Nanobody design against a YlxP-like protein

The target was a YlxP-like protein from Myxococcota.

Target sequence: MVVGVCRIVLALPSVDSLKGKRSIVRRIVDRVRHKFNAAIAEVAEMDAHRRAVLGFAVVSNDARHANSMVDTIVSFVSSATEALVIDRSMEIVHLEDHFGGGLDAAIDRSYDEPGEDDDDGR

Starting nanobody, numbered sequentially along the chain: QVQLVESGGGLVRPGGSLRLSCAASGSIGRFNLMGWYRQAPGKQRELVARILSDGFPNYADSVKGRFTISRDNAKNAVYLQMNSLKPEDTAVYYCNAIREDDELYTYWGQGTQVTVSS

Here is the predicted structure of the unmutated complex.
């Protein structure tokens, strides 16, 4: 399993209040949620008027696909006229198949019926 | 004082190629965003391409697949490789740069003429 994680920084040069910022941020977040299978939220600097920090994540079975989804979402946000993307940081997180391989062994042990898999320390 | 200096404009035939260059002088430090805009006579200035400091690009739909933006952070320079040029690409091309340390002030170059004509 692969998770693409991205943090983007938006500049909001025409915003003069937190209410104005929150309206723009909500619109961007809602548009991303509507169009993409992604979790997205404002994650830092909640009190800054002219700046917003968004975090989002996508799930895939393939690192190239996860990276492509991240790039597509950043490009989509970059097309917004109310905000300017000025920075991003991105990471592809690989979750090991240890649960899958350990699952074959651990399933036999996690069905801990008396007399079969009762020896695990977990 | 920050100054952006463009070069590489000129006259080419349709289907030809040009490479634009822009370097920042008079400043130390990295720009968050560098890019290229263009303005044809009687039209509004429009985005062509821009690139984040990590190399992530964004392109106008009209140039996707034909133009490639790149940057050299050590030189504070941005480049635009323009391939498969069309008459509608004829414009003055402006380099720009934005830095958070300058409160997102937008620096503009003087422009370089690109003419695509038979």
């Amino acid at each position: 399993m692969v998770v693409g994680v991205c943090r983007i920084v938006l500049a909001l040069p025409s915003v003069d209040s937190l209410k104005g910022k929150r309206s723009i941020v909500r619109r961007i977040v809602d548009r991303v949620r509507h169009k993409f299978n992604a979790a997205i939220a404002e994650v830092a600097e909640m009190d800054a008027h002219r700046r917003a920090v968004l975090g989002f994540a996508v799930v895939s079975n393939d690192a190239r696909h996860a990276n492509s989804m991240v790039d597509t979402i950043v490009s989509f946000v970059s097309s917004a006229t109310e905000a300017l993307v000025i920075d991003r940081s991105m990471e592809i997180v690989h979750l090991e198949d240890h649960f899958g391989g350990g699952l074959d062994a651990a399933i036999d042990r996690s069905y801990d019926e008396p007399g079969e898999d009762d020896d695990d320390g977990r | 004082q920050v100054q952006l200096v463009e070069s590489g404009g000129g006259l080419v035939r349709p289907g030809g190629s040009l490479r634009l260059s822009c370097a920042a002088s008079g400043s130390i430090g990295r720009f968050n965003l560098m890019g290229w805009y263009r303005q044809a006579p009687g039209k509004q200035r429009e985005l062509v391409a821009r690139i984040l400091s990590d190399g992530f690009p964004n392109y106008a739909d009209s140039v996707k697949g034909r133009f490639t933006i790149s940057r050299d952070n050590a030189k504070n320079a941005v480049y635009l490789q323009m391939n498969s040029l069309k008459p509608e690409d004829t414009a003055v091309y402006y380099c720009n740069a934005i830095r958070e340390d300058d409160e997102l002030y937008t620096y503009w170059g003087q422009g370089t003429q690109v003419t695509v004509s038979s």

All structures and binding effects described here were predicted by computation, and none was measured.

1. F56Y in the binder was predicted to weaken binding greatly. In the starting design, the first parent, Phe56 of CDR2 lay against the target's helix residues Asp71 and Val74 and its strand residue Arg88. With tyrosine, no reliable complex emerged. Since tyrosine adds only a hydroxyl, the site may have had little room for a polar group at the ring's tip.

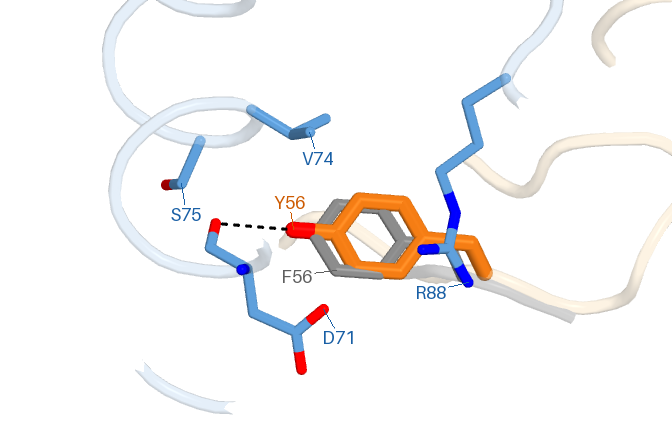
F56Y, with the old side chain in gray, the new one in orange, and target residues Asp71, Val74, Ser75 and Arg88 in blue. Dashes in these pictures mark polar contacts in a single prediction; the text counts only contacts that most of the models share.

2. It seemed from the prediction that L52F/F56V/L104D, placed in the parent, was highly unfavorable to binding. Leu52 of CDR2 had rested along the target strand from Val85 to Arg88, and Leu104 of CDR3 on target Ala11. Both were replaced along with the Phe56 ring, and the variant could not be placed with confidence. Added bulk, lost bulk or a new charge at a nonpolar contact could each have been responsible.

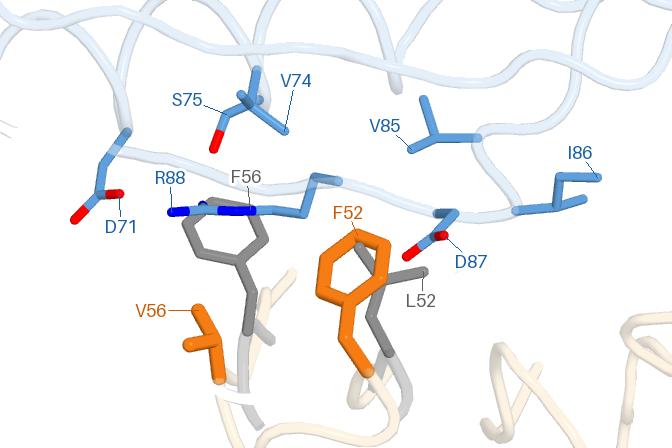
L52F and F56V, with target Asp71, Val74 and Val85 to Arg88.

3. For D102R, the computed effect on binding was favorable, and this design became the parent. Neither aspartate nor arginine at this CDR3 position held a lasting contact with the target, so the contacts did not explain the gain. An effect on loop shape or overall charge was possible.

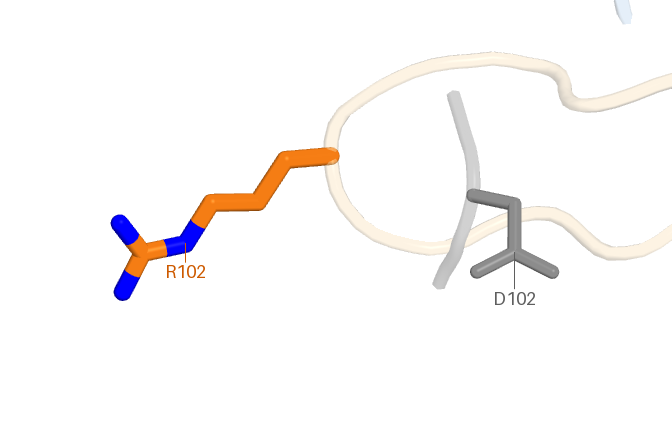
D102R, with the old binder laid onto the new pose and no target residue near enough to draw.

4. The modelled interaction of the L33V variant kept about the strength of the parent's. Leu33 of CDR1 had touched target Leu84, whereas the shorter valine touched Ile86 on the same strand. One hydrophobic contact apparently stood in for another, and the parent kept its leucine.

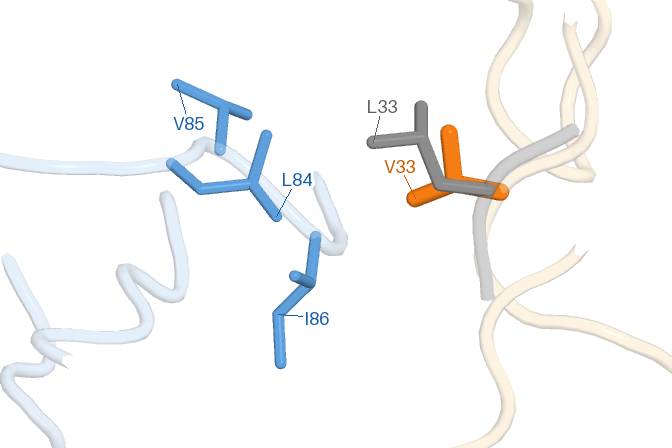
L33V, with target Leu84, Val85 and Ile86.

5. Engineered into the parent, F56V was predicted to loosen binding sharply. Valine still met target Arg88 but no longer reached Asp71 or Val74, and binder Leu52 lost its own contact with Arg88. A new hydrogen bond from binder Asn32 to the backbone of target Ile86 did not compensate. Together with design 1, this suggested that the site needed a side chain large enough to span helix and strand, yet without a polar tip.

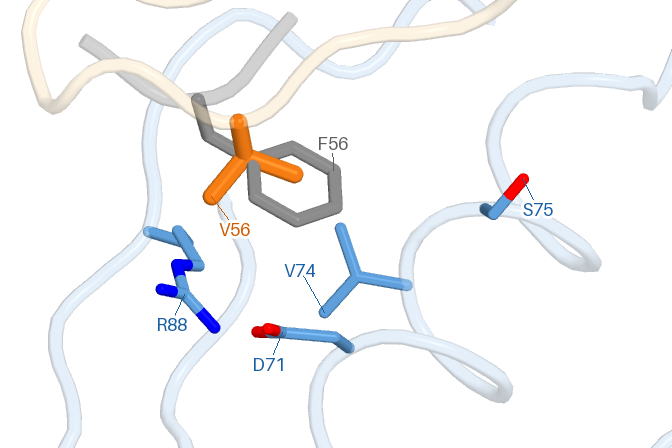
F56V, with target Asp71, Val74, Ser75 and Arg88.

6. R50Y in the binder weakened predicted binding by a wide margin. The binder's Arg50, in CDR2, had donated a hydrogen bond to the backbone of target Ser78 while leaning on Leu84. Tyrosine also hydrogen bonded to Ser78, but the backbone bond and the Leu84 contact were gone. Arginine's long, flexible chain and charged tip probably served both roles in a way a rigid ring could not.

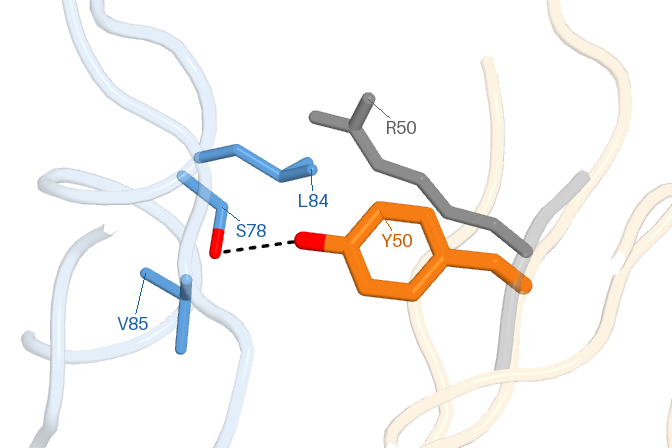
R50Y, with target Ser78, Leu84 and Val85.

7. Placed in the parent, L52A/F56S/N58S appeared strongly unfavorable to binding in the model. All three changes shortened CDR2 side chains that had touched the target: Leu52 at Val85 to Arg88, Phe56 at Asp71, Val74 and Arg88, and Asn58 at Ser78. No dependable pose remained, probably because so much packing surface was removed at once.

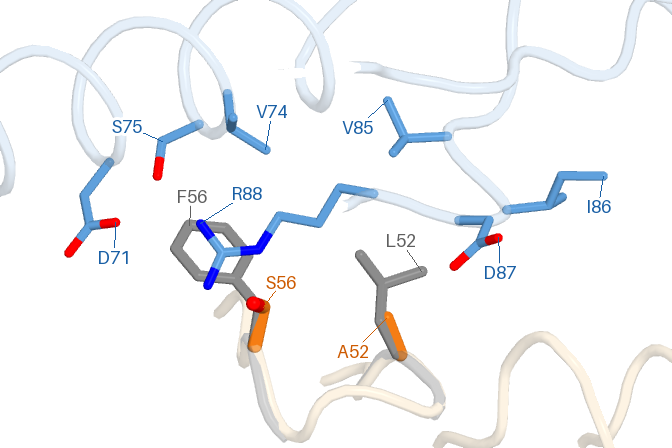
L52A and F56S, with the variant laid onto the earlier design's pose beside target Asp71, Val74 and Val85 to Arg88.

8. For I98V/D101G/R102G, all in CDR3, the predicted effect was about neutral, and the parent was retained. Valine at 98 only grazed target Leu84, as isoleucine had, and positions 101 and 102 had no stable partner before or after. That Arg102 could go at no net cost hinted that design 3 had gained by losing aspartate, although the accompanying changes left this uncertain.

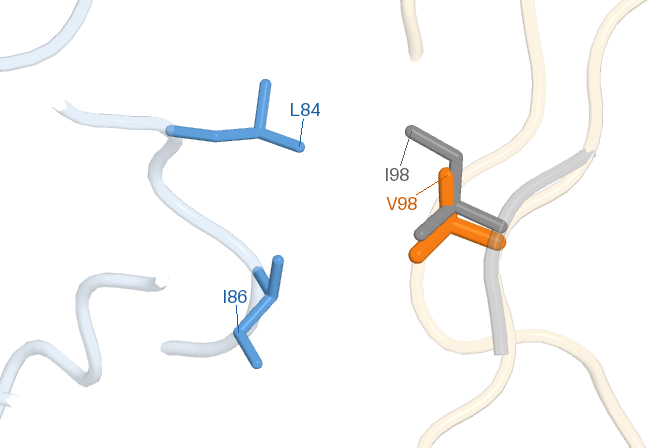
I98V, with target Leu84 and Ile86.

9. The computed interaction of the N32F/S53R/D54N variant lost much of its strength against the parent. Asn32 of CDR1 had lain against target Ile86, Ser53 of CDR2 had no regular partner, and Asp54 had formed a salt bridge with target Arg88. The variant gave no trustworthy pose. Asparagine lacks the charge for that bridge, and phenylalanine may have crowded Ile86, but this design could not separate those effects.

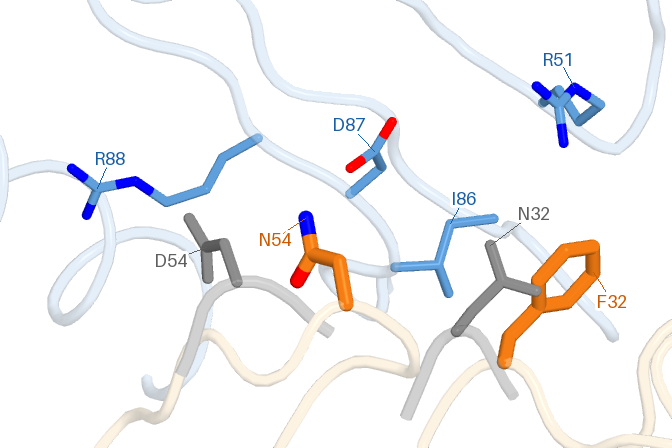
N32F and D54N, with target Arg51, Ile86, Asp87 and Arg88.

10. Introduced into the parent, E103D left predicted binding about where it was and was not kept. The change shortened a CDR3 side chain while preserving its charge, and neither form engaged the target consistently. Nearby, binder Glu100 added packing to its salt bridge with target Arg51, without evident benefit.

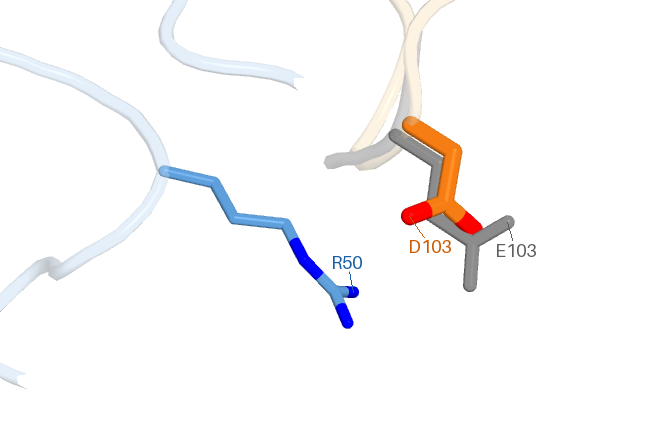
E103D, with the target's Arg50.

11. N58H/I98V/E100W in the binder was predicted to strengthen binding, and this design became the parent. His58 reached both Ser78 and Ser79 on the target helix, where asparagine had met only Ser78. Val98 now settled against target Leu84. Trp100 gave up glutamate's salt bridge with target Arg51 and instead packed against that residue, while still touching Ile86. A broad indole ring can lie well along arginine and aliphatic side chains, so fuller packing was a plausible explanation, though no single change could be credited.

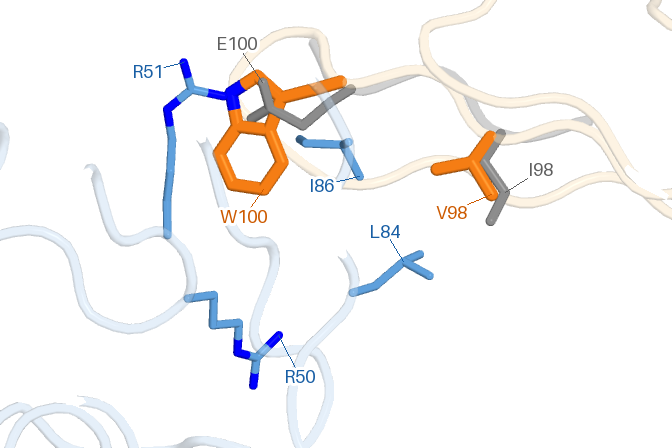
E100W and I98V, with the target's Arg50, Arg51, Leu84 and Ile86.

12. It seemed that I28T/S53A/D101R, with one change in each CDR, was of little consequence for modelled binding. None of these positions had a persistent target contact in either design, which may explain why even a charge reversal was tolerated. Binder Asn32 gained a hydrogen bond to the backbone of target Ile86, but this brought no clear advantage, and the parent stood.

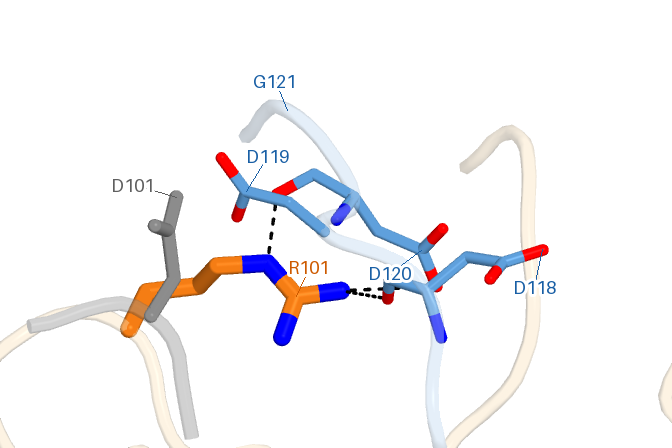
D101R, with the old binder laid onto the new pose beside target Asp118, Asp119, Asp120 and Gly121.

13. For T106E, the expected effect on binding was roughly neutral. This CDR3 position stayed out of steady contact as threonine and as glutamate. Elsewhere, binder Trp100 reached target Ala11, and binder Glu103 formed a salt bridge with the target's own Arg50, a loop residue. Additional contacts thus did not guarantee a better prediction, and the change was dropped.

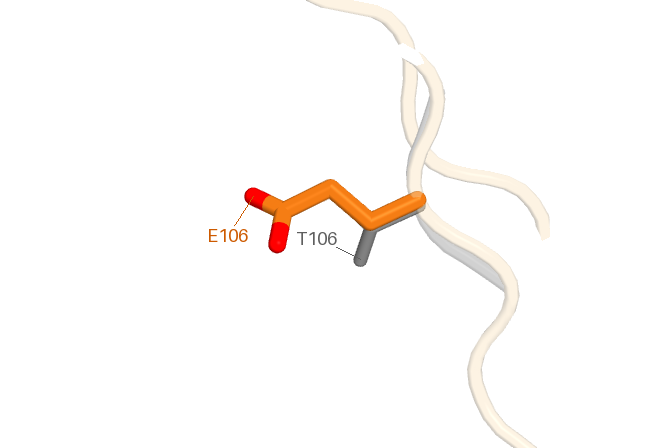
T106E, with no target residue close enough to draw.

14. The S53R variant's predicted interaction stayed about as strong as the parent's, so Ser53 was retained. Like serine, arginine found no lasting partner, even with target Asp87 nearby, while binder Trp100 again picked up Ala11. Although the parent had since changed, this tolerance suggested that the loss in design 9 came from N32F, D54N or both.

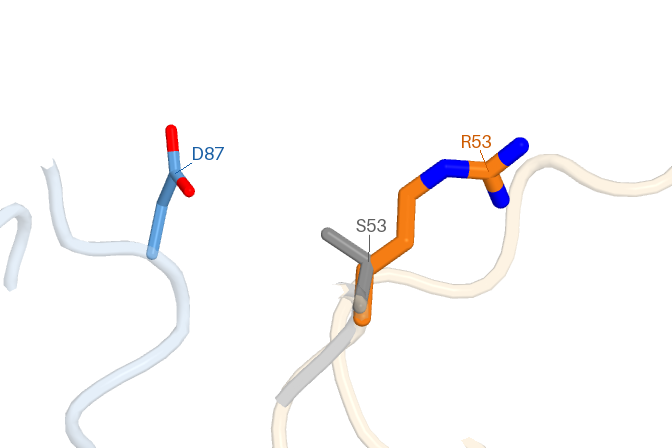
S53R, with target Asp87.

15. Built into the parent, N32R/L33F/H58N loosened computed binding severely. Asn32 and Leu33 had sat on target Ile86 and Leu84, and His58 on Ser78 and Ser79. No convincing complex was found for the variant. Since earlier parents had adopted a defined pose with Asn58, the two bulkier CDR1 residues crowding the strand were the likelier cause, though neither was tested alone.

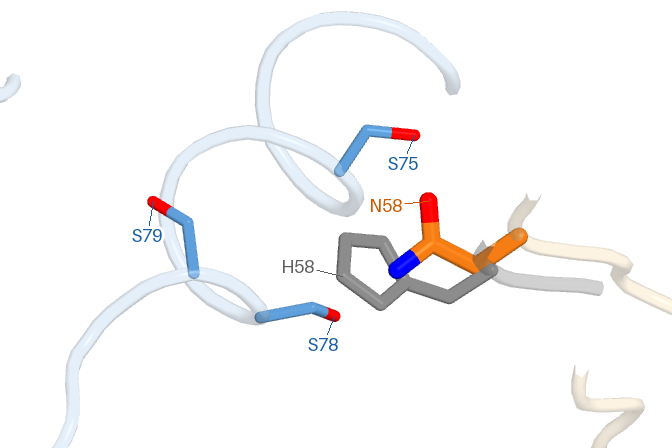
H58N, with target Ser75, Ser78 and Ser79.

16. L52A in the binder was predicted to weaken binding substantially. Leucine had covered target Val85, Ile86, Asp87 and Arg88, whereas alanine held on to none of them. Binder Leu33 gained a contact with Ile86, which did not make up the loss. This single change suggested that leucine's hydrophobic bulk was a main anchor on the strand.

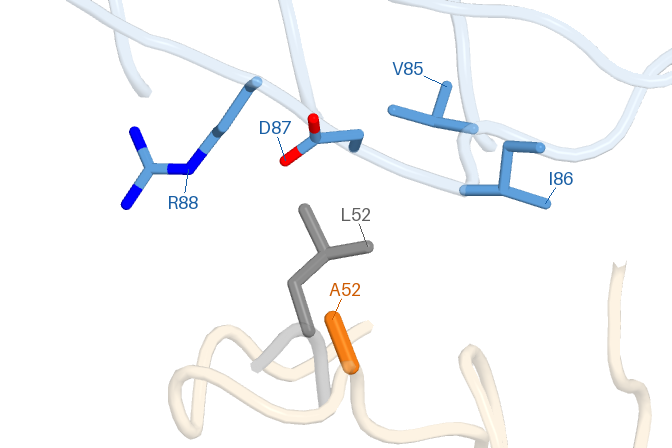
L52A, with target Val85, Ile86, Asp87 and Arg88.

The best design overall was design 11, which carried N58H/I98V/E100W/D102R. It was predicted to bind far better than the starting nanobody, and its modelled interface was of moderate confidence.

Final sequence: QVQLVESGGGLVRPGGSLRLSCAASGSIGRFNLMGWYRQAPGKQRELVARILSDGFPHYADSVKGRFTISRDNAKNAVYLQMNSLKPEDTAVYYCNAVRWDRELYTYWGQGTQVTVSS

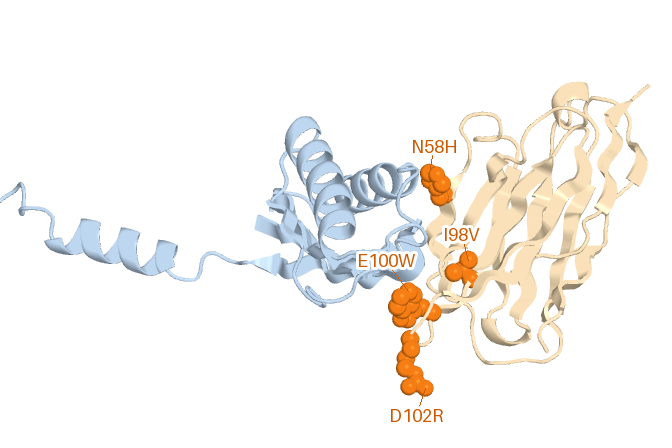
The final complex, with the target in pale blue, the binder in pale orange and the side chains that differ from the start as orange spheres.

The predictions favored a binder that covered the target strand from Leu84 to Arg88 and the adjacent helix, chiefly through CDR2. Single changes gave the firmest evidence for three binder positions: leucine at 52 to lie along the strand, phenylalanine at 56 to span Asp71, Val74 and Arg88, and arginine at 50 to bond with the Ser78 backbone while touching Leu84.

Around this core, the favored design placed binder Asp54 opposite target Arg88, Asn32 on Ile86, Leu33 on Leu84 and Leu104 on Ala11. Valine served about equally well at 33, and the others were changed only in combinations. Rings at 58 and 100, meeting the helix serines and the Arg51 and Ile86 surface, were favored as a set with Val98. Arginine was preferred to aspartate at 102 despite making no steady contact, while the substitutions tried at 28, 53, 101, 103 and 106 appeared to matter little.

The predictions argued against shrinking binder position 52 or 56, adding a hydroxyl at 56, or putting tyrosine at 50. Less directly, they also discouraged bulky side chains at 32 and 33 and removing the negative charge at 54.